# Mutating a nanobody against a Mesorhizobium DUF982 protein

Our target is a DUF982 domain-containing protein from Mesorhizobium: MAKRTWFYPEVRLLLGRERINVNSLEQAAQILMSDDWPLHDRTCEHAAEMLVKALLGDVDVVEARRAFEAAAKEARILVR

Our starting binder is a nanobody: QVKLEESGGGLVQAGRSLRLSCAASEHIDALALVGWFRQAPGKERESVAVIIFSVGSISYADSVKGRFTISRDNAKKTLYLQMNSLKPEDTAVYYCAALDRSRRGPFSWGQGTQVTVSS

In silico complex, binder last:
């Protein structure tokens, strides 16, 4: 539909030995809420809520991206 | 993909209560996220109440805090929304939603159940 769910710049992750480039709310939510995500703390919780709200239009995509990036940084998997 | 079906909607007078149910094809506690969302006529869909099992949190929209309670019966594969002190502003189609734990699992949505609150 018309609602934008992609974002730029992409958020780049190193999950184990796998490099993952994340550029959509759907992809971000799927990976963050999966069993593969390494750290489920309050930062992760906030990001999960923000991603879901953004998918539904309640929150700006940019703010959800920021929350997701912060969770990746806290989990020490964010890469440049 | 988890399958979801809502029930329990209807017409109710303001100040009264309703309980919505969502039957799932999977045990609720095996999912990454479950929640209730709603969409009023002419408005965007909004979150109402969400359980995020990966971090063990429950979140409510400010407009429903203290009035609505999300819960589940894992054995019955059922998610509930207890809606007390209903207001006309709560009139909407209510949807349950879920995300499984795989990195490739899609968000799943129910068909929706109408709640109409008359003054």
């Amino acid at each position: 539909m018309a609602k934008r769910t992609w974002f730029y710049p992409e958020v780049r992750l190193l999950l184990g030995r796998e490099r993952i480039n994340v550029n959509s709310l759907e992809q971000a939510a799927q990976i963050l809420m999966s069993d593969d995500w390494p750290l489920h703390d309050r930062t992760c919780e906030h990001a999960a809520e923000m991603l879901v709200k953004a998918l539904l239009g309640d929150v700006d995509v940019v703010e959800a991206r920021r929350a997701f990036e912060a969770a990746a940084k806290e989990a020490r998997i964010l890469v440049r | 993909q988890v399958k979801l079906e809502e029930s329990g909607g209807g017409l109710v007078q303001a100040g009264r209560s309703l309980r919505l149910s969502c039957a799932a094809s999977e045990h609720i506690d095996a999912l990454a996220l479950v929640g209730w969302f709603r969409q009023a006529p002419g408005k965007e869909r909004e979150s109402v109440a969400v359980i995020i099992f990966s971090v063990g949190s429950i979140s409510y929209a400010d407009s429903v805090k203290g009035r609505f309670t999300i819960s589940r019966d894992n054995a019955k594969k059922t998610l509930y929304l207890q809606m007390n002190s209903l207001k006309p502003e709560d009139t909407a189609v209510y949807y349950c939603a879920a995300l499984d734990r795989s990195r490739r699992g899609p968000f799943s949505w129910g068909q929706g159940t109408q709640v109409t609150v008359s003054s």

The site is largely helical, with hydrophobic side chains set among acidic ones. At the outset, the binder's CDR1 residues Ala32 and Leu33 rest against target Met33, while CDR2 residues Ile52 and Val55 meet target Ala48 and Glu45, respectively. CDR3 covers target Ala29 and Gln30, and its Arg101 and Arg103 reach the acidic side chains nearby.

Numbering runs sequentially along each chain, without an antibody scheme. Every structure and binding outcome here comes from computation, not from experiment. Each variant is made from, and compared with, the best design so far, which we call the incumbent.

## 1. Ala32Val

We begin with Ala32Val in CDR1, which is predicted to diminish binding sharply. The alanine sits against target Met33, and with valine the nanobody cannot be placed reliably. There may be too little room for a branched side chain.

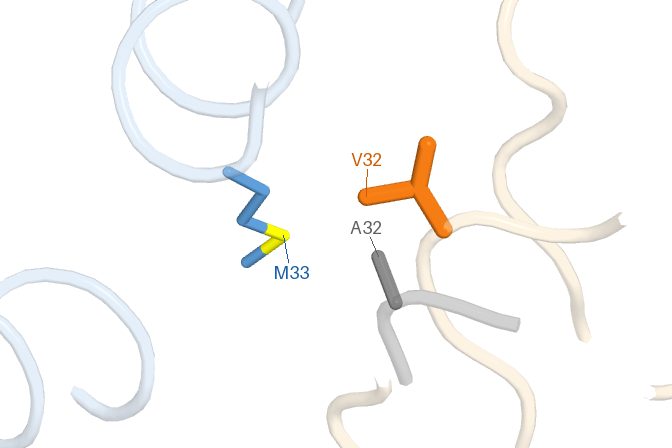
Ala32Val beside target Met33, with the old side chain in gray, the new one in orange and the target in blue. These views use one predicted model apiece and draw its polar contacts as dashes; only those that persist from model to model count as bonds in the text.

## 2. Ile52Trp and Arg103Ser

Pairing Ile52Trp with Arg103Ser gives a large predicted loss. Binder Ile52 contacts target Ala48, while Arg103 lies against target Leu15 and Ile31 and forms salt bridges with Glu18 and Asp36. The variant has no dependable binding mode, which could reflect the added bulk, the missing charge or both.

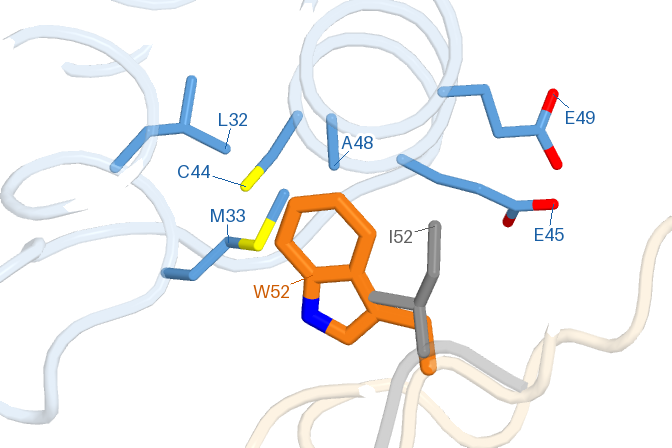
Ile52Trp, overlaid on the incumbent's pose, among target Met33, Glu45, Ala48 and Glu49.

## 3. Ser57Tyr and Leu99Gly

Ser57Tyr with Leu99Gly is predicted to be strongly deleterious. Binder Ser57 only grazes target Glu49, whereas Leu99 covers target Ala29 and Gln30. Glycine removes that side chain and may loosen CDR3, but no convincing complex emerges, and we cannot clear the tyrosine of blame.

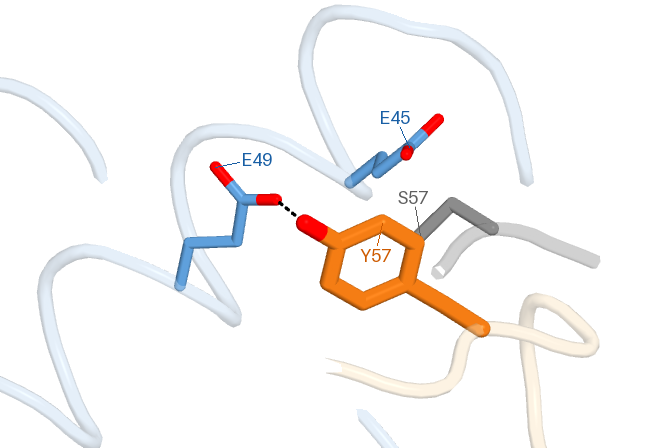
Ser57Tyr near target Glu45 and Glu49.

## 4. Val55Ser

Val55Ser in CDR2 is predicted to be neutral, so the incumbent stays. Serine leans on target Glu45 much as valine does, suggesting that this contact does not need a hydrophobic side chain.

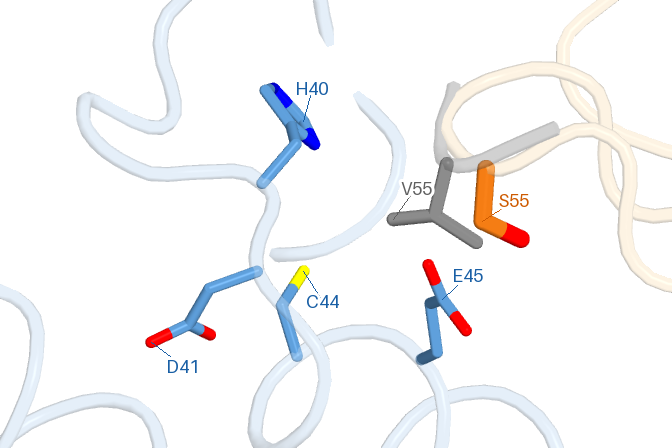
Val55Ser with target His40, Asp41, Cys44 and Glu45.

## 5. Ser57Asn and Ser59Arg

Still in CDR2, Ser57Asn with Ser59Arg brings a large predicted loss. Binder Ser57 brushes target Glu49, and Ser59 has no consistent partner. Such sparse contacts do not explain why the variant fails to settle on the target in the model.

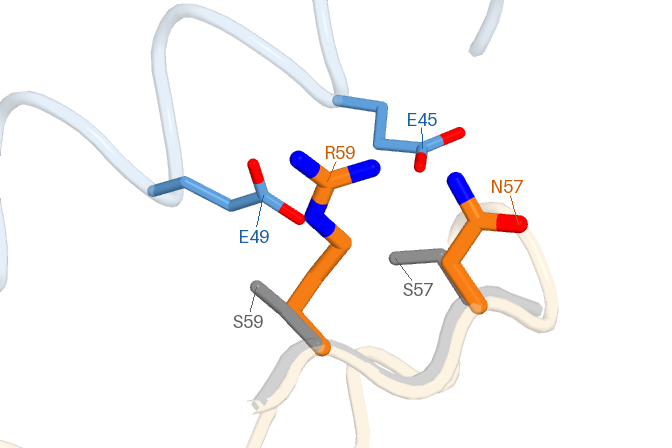
Ser57Asn and Ser59Arg, overlaid on the incumbent's pose, near target Glu45 and Glu49.

## 6. Gly105Thr and Pro106Gly

In CDR3, Gly105Thr with Pro106Gly is predicted to boost binding, and this variant becomes the incumbent. The backbone hydrogen bond from binder Gly105 to target Gln30 disappears, and both new residues only skim that glutamine. Instead, binder Arg103 gains a backbone hydrogen bond to it. Perhaps the loop sits better once proline's ring is gone, although we cannot separate the two mutations.

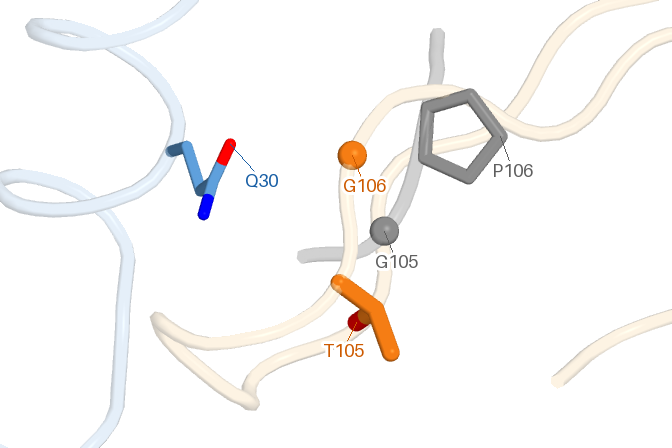
Gly105Thr and Pro106Gly beside target Gln30.

## 7. Leu33Val and Arg103Asp

Leu33Val with Arg103Asp is predicted to diminish binding greatly. Valine shortens the binder side chain that meets target Met33. Aspartate puts a negative charge where arginine pairs with target Glu18 and Asp36, and lacks its reach across target Leu15, Ile20 and Ile31. Repulsion is plausible, but we have no trustworthy structure of the variant to inspect.

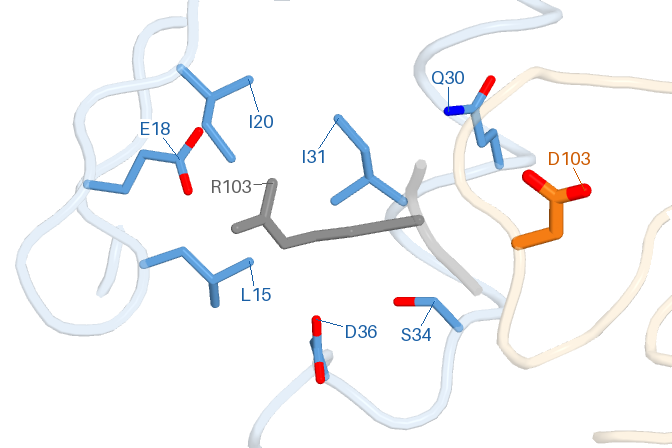
Arg103Asp, overlaid on the incumbent's pose, among target Leu15, Glu18, Ile20, Ile31 and Asp36.

## 8. Ser59Lys and Thr105Ser

Combining Ser59Lys and Thr105Ser yields a predicted loss. The lysine makes fuller contact with target Val52 and Leu56, and the new serine makes a backbone hydrogen bond to target Gln30. However, the lysine also approaches target Lys53, and binder Ile52 loses target Ala48. Like-charge repulsion and lost packing may outweigh the additions.

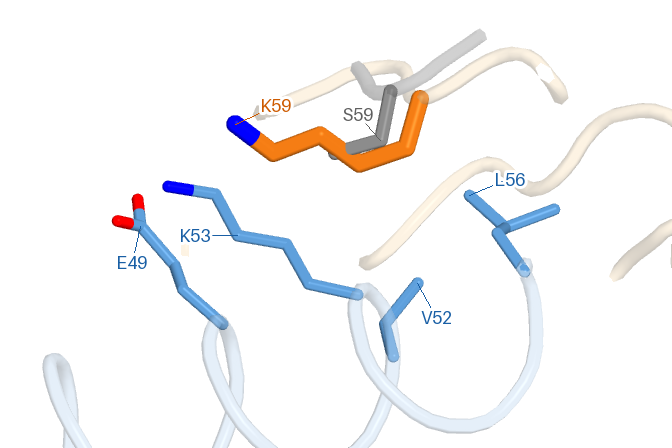
Ser59Lys with target Glu49, Val52, Lys53 and Leu56.

## 9. Ser57Thr

Ser57Thr leaves predicted binding essentially unchanged and is not kept. Serine lightly touches target Glu49, and threonine touches Glu45 and Glu49 just as lightly. An extra methyl group seems to matter little at this edge.

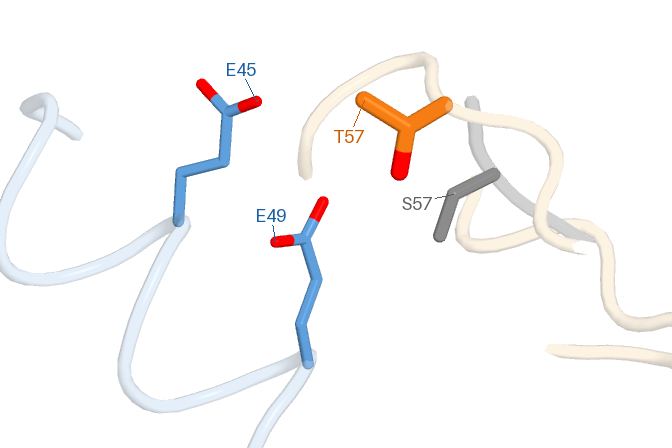
Ser57Thr near target Glu45 and Glu49.

## 10. Val55Ile and Gly106Leu

Val55Ile together with Gly106Leu is predicted to be deleterious. In the incumbent, binder Val55 meets target Glu45 and Glu49, but isoleucine keeps only Glu45. The leucine, for all its size, still just grazes target Gln30. A new contact between binder Glu44 and target Lys3 apparently does not compensate.

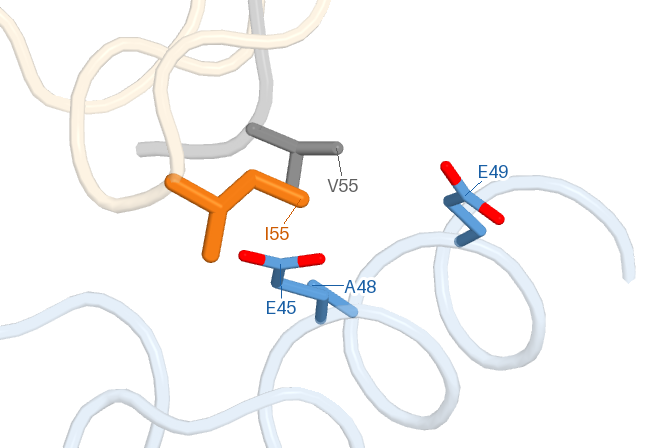
Val55Ile beside target Glu45, Ala48 and Glu49.

## 11. Arg104Asn and Phe107Trp

Arg104Asn with Phe107Trp delivers a predicted gain, and both mutations carry forward. Binder position 104 trades a salt bridge with target Glu18 for a glancing contact with Gln30, and binder Arg103 loses target Ile31. Tryptophan, meanwhile, keeps phenylalanine's contact with target Glu26, hydrogen bonds to its backbone and reaches target Leu55. Its larger ring and NH donor may repay those losses, though this pair alone cannot assign credit.

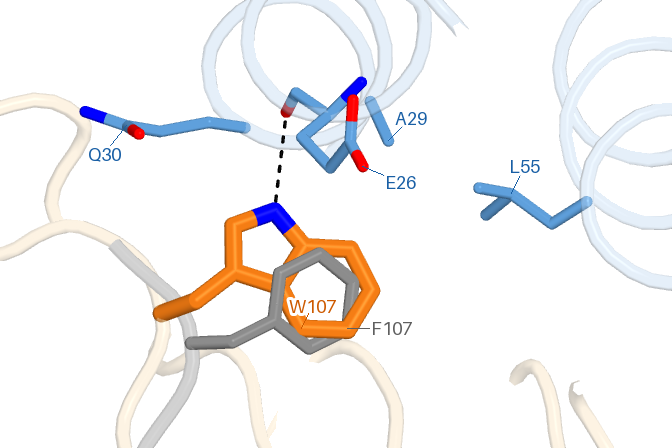
Phe107Trp among target Glu26, Ala29, Gln30 and Leu55.

## 12. Arg103Pro and Trp107Phe

For Arg103Pro with Trp107Phe, the predicted loss is large. Proline cannot form arginine's salt bridges with target Glu18 and Asp36, and it constrains the backbone beside target Gln30. Phenylalanine cannot donate tryptophan's hydrogen bond to target Glu26. Either could help explain why no reliable complex is modelled.

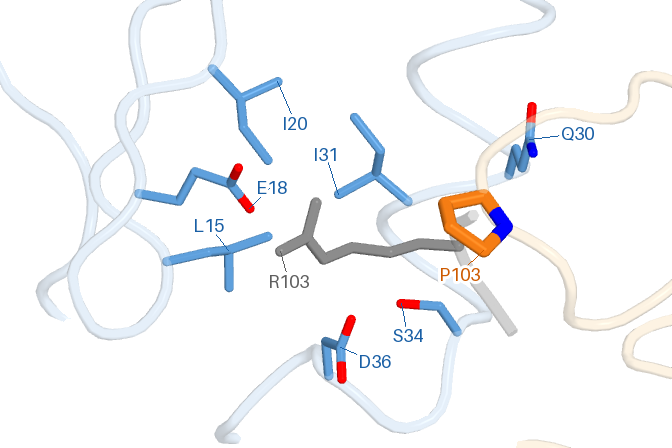
Arg103Pro with target Leu15, Glu18, Gln30 and Asp36.

## 13. Val55Thr and Arg103Asn

Val55Thr plus Arg103Asn is predicted to be highly deleterious. Threonine retains target Glu45 but loses Glu49. Asparagine preserves the backbone hydrogen bond to target Gln30 and hydrogen bonds to Asp36, yet gives up the salt bridges and the contact with target Leu15. The nanobody also shifts, and its Ile52 leaves target Met33. A neutral hydrogen bond seems a poor substitute for arginine's charge and length.

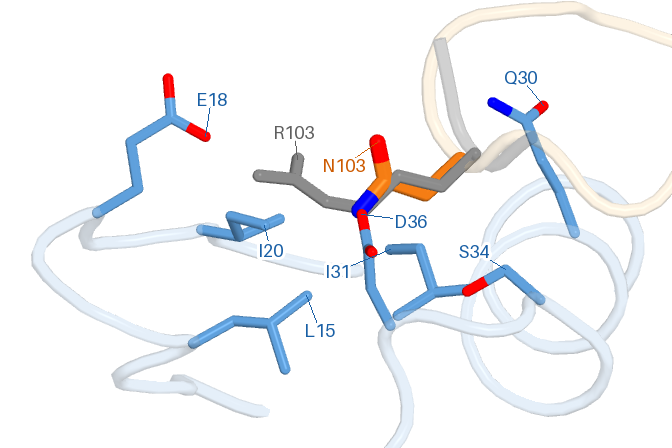
Arg103Asn with target Leu15, Glu18, Gln30 and Asp36.

## 14. Ile52Arg

On its own, Ile52Arg is predicted to be beneficial, giving us a new incumbent. The isoleucine lies against target Met33, Ala48 and Val52. Arginine keeps target Val52 and forms a salt bridge with Glu45, so its long stem and charged tip appear to suit this mixed surface.

The effects also spread. Binder Ala32 and Val55 lose their packing, while the framework engages: Glu44 hydrogen bonds to the backbone of target Arg4, Ser47 bonds backbone to backbone with target Leu55, and Ala61 meets target Leu56.

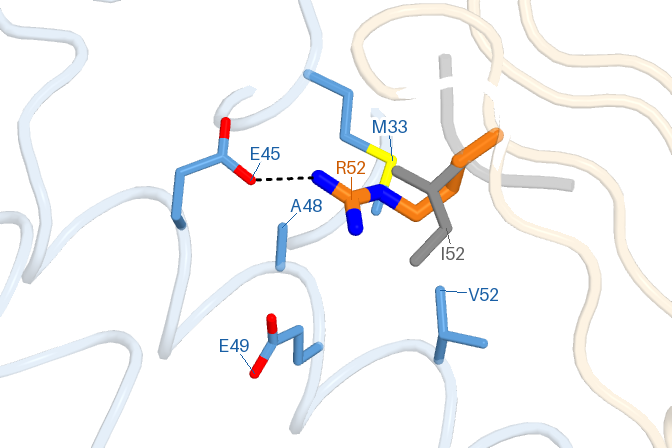
Ile52Arg among target Met33, Glu45, Ala48, Glu49 and Val52.

## 15. Leu33Phe and Arg52Thr

Leu33Phe with Arg52Thr is predicted to diminish binding severely. Both new side chains contact target Met33, and binder Ala32 and Val55 regain some packing. But the salt bridge to target Glu45 goes, along with CDR2 packing against target Val52 and the framework hydrogen bonds to target Arg4 and Leu55. Gathering around Met33 seems not to replace that network.

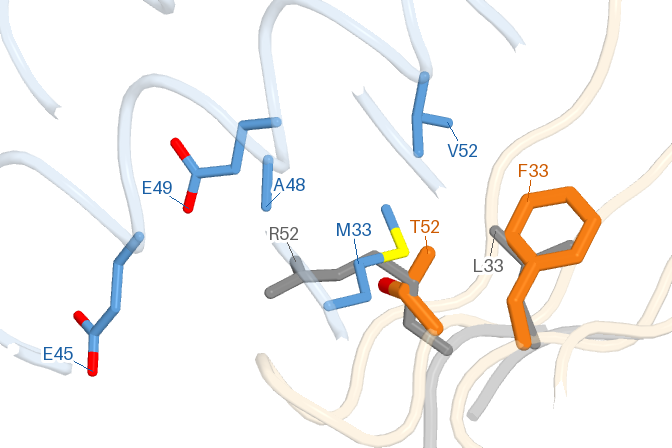
Arg52Thr and Leu33Phe with target Met33, Glu45 and Val52.

## 16. Trp107Phe

The single reversion Trp107Phe produces a large predicted loss. Phenylalanine still rests on target Glu26 and Leu55, but the hydrogen bond to the Glu26 backbone is gone, as are the framework bonds to target Arg4 and Leu55. New backbone hydrogen bonds from binder Ser102 and Thr105 to target Gln30 do not rescue it. This isolates the value of tryptophan, whose ring NH probably helps hold the nanobody in position.

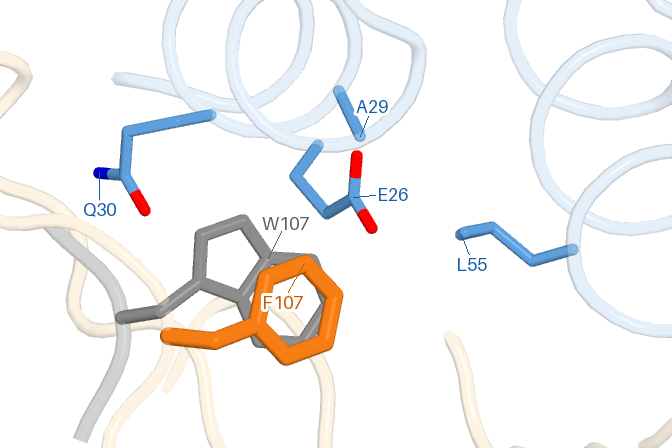
Trp107Phe among target Glu26, Ala29, Gln30 and Leu55.

## 17. Ser59Gln and Gly106Met

Ser59Gln with Gly106Met is predicted to be strongly deleterious. Glutamine sits more firmly on target Val52 than serine does, while methionine, like glycine, hardly engages target Gln30. Binder Val55 and Thr105 even gain contacts, so the contacts leave this result unexplained.

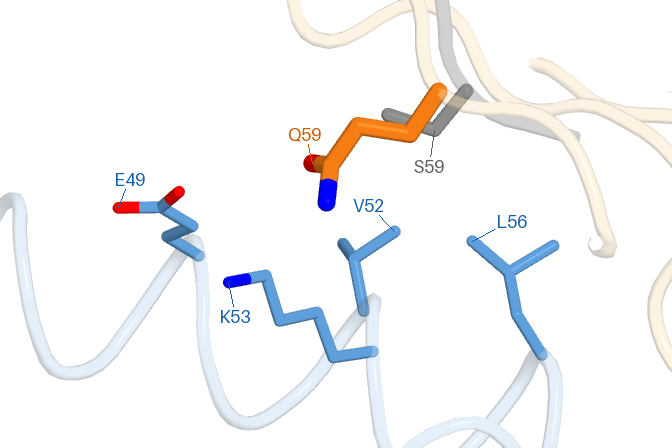
Ser59Gln with target Glu49, Val52, Lys53 and Leu56.

## What the predictions favor

The overall best is variant 14, which carries Ile52Arg, Arg104Asn, Gly105Thr, Pro106Gly and Phe107Trp. Its modelled interface is confident, and its predicted gain over the start is large.

Here is its sequence: QVKLEESGGGLVQAGRSLRLSCAASEHIDALALVGWFRQAPGKERESVAVIRFSVGSISYADSVKGRFTISRDNAKKTLYLQMNSLKPEDTAVYYCAALDRSRNTGWSWGQGTQVTVSS

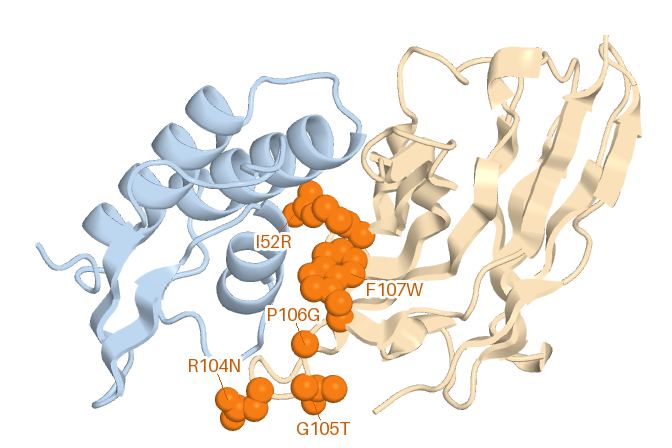
The final complex, with the target in pale blue, the binder in pale orange and side chains that differ from the start as orange spheres.

The predictions favor long, positive side chains facing this target's acidic patches. Binder Arg52 pairs with target Glu45, Arg101 with target Asp35, and Arg103 with target Glu18 and Asp36. Only Arg52 is tested alone. Arg101 is never mutated, and every replacement of Arg103 accompanies a large predicted loss, always alongside another mutation.

They also favor tryptophan at binder position 107, where it combines packing with a hydrogen bond, and the Thr105 and Gly106 pair just before it. Binder Leu33 and Leu99 provide hydrophobic cover for target Met33, while binder Val50 and framework residues Ser47 and Ala61 extend the interface along target Val52, Leu55 and Leu56.

Binder positions 55 and 57 tolerate serine and threonine, respectively, without predicted benefit. The clearest things to avoid are valine at 32, phenylalanine at 107 and giving up the arginine at 52 or 103. Larger side chains at 59 and 106 also look unfavorable, even in variants that add contacts, though that evidence comes only from paired mutations.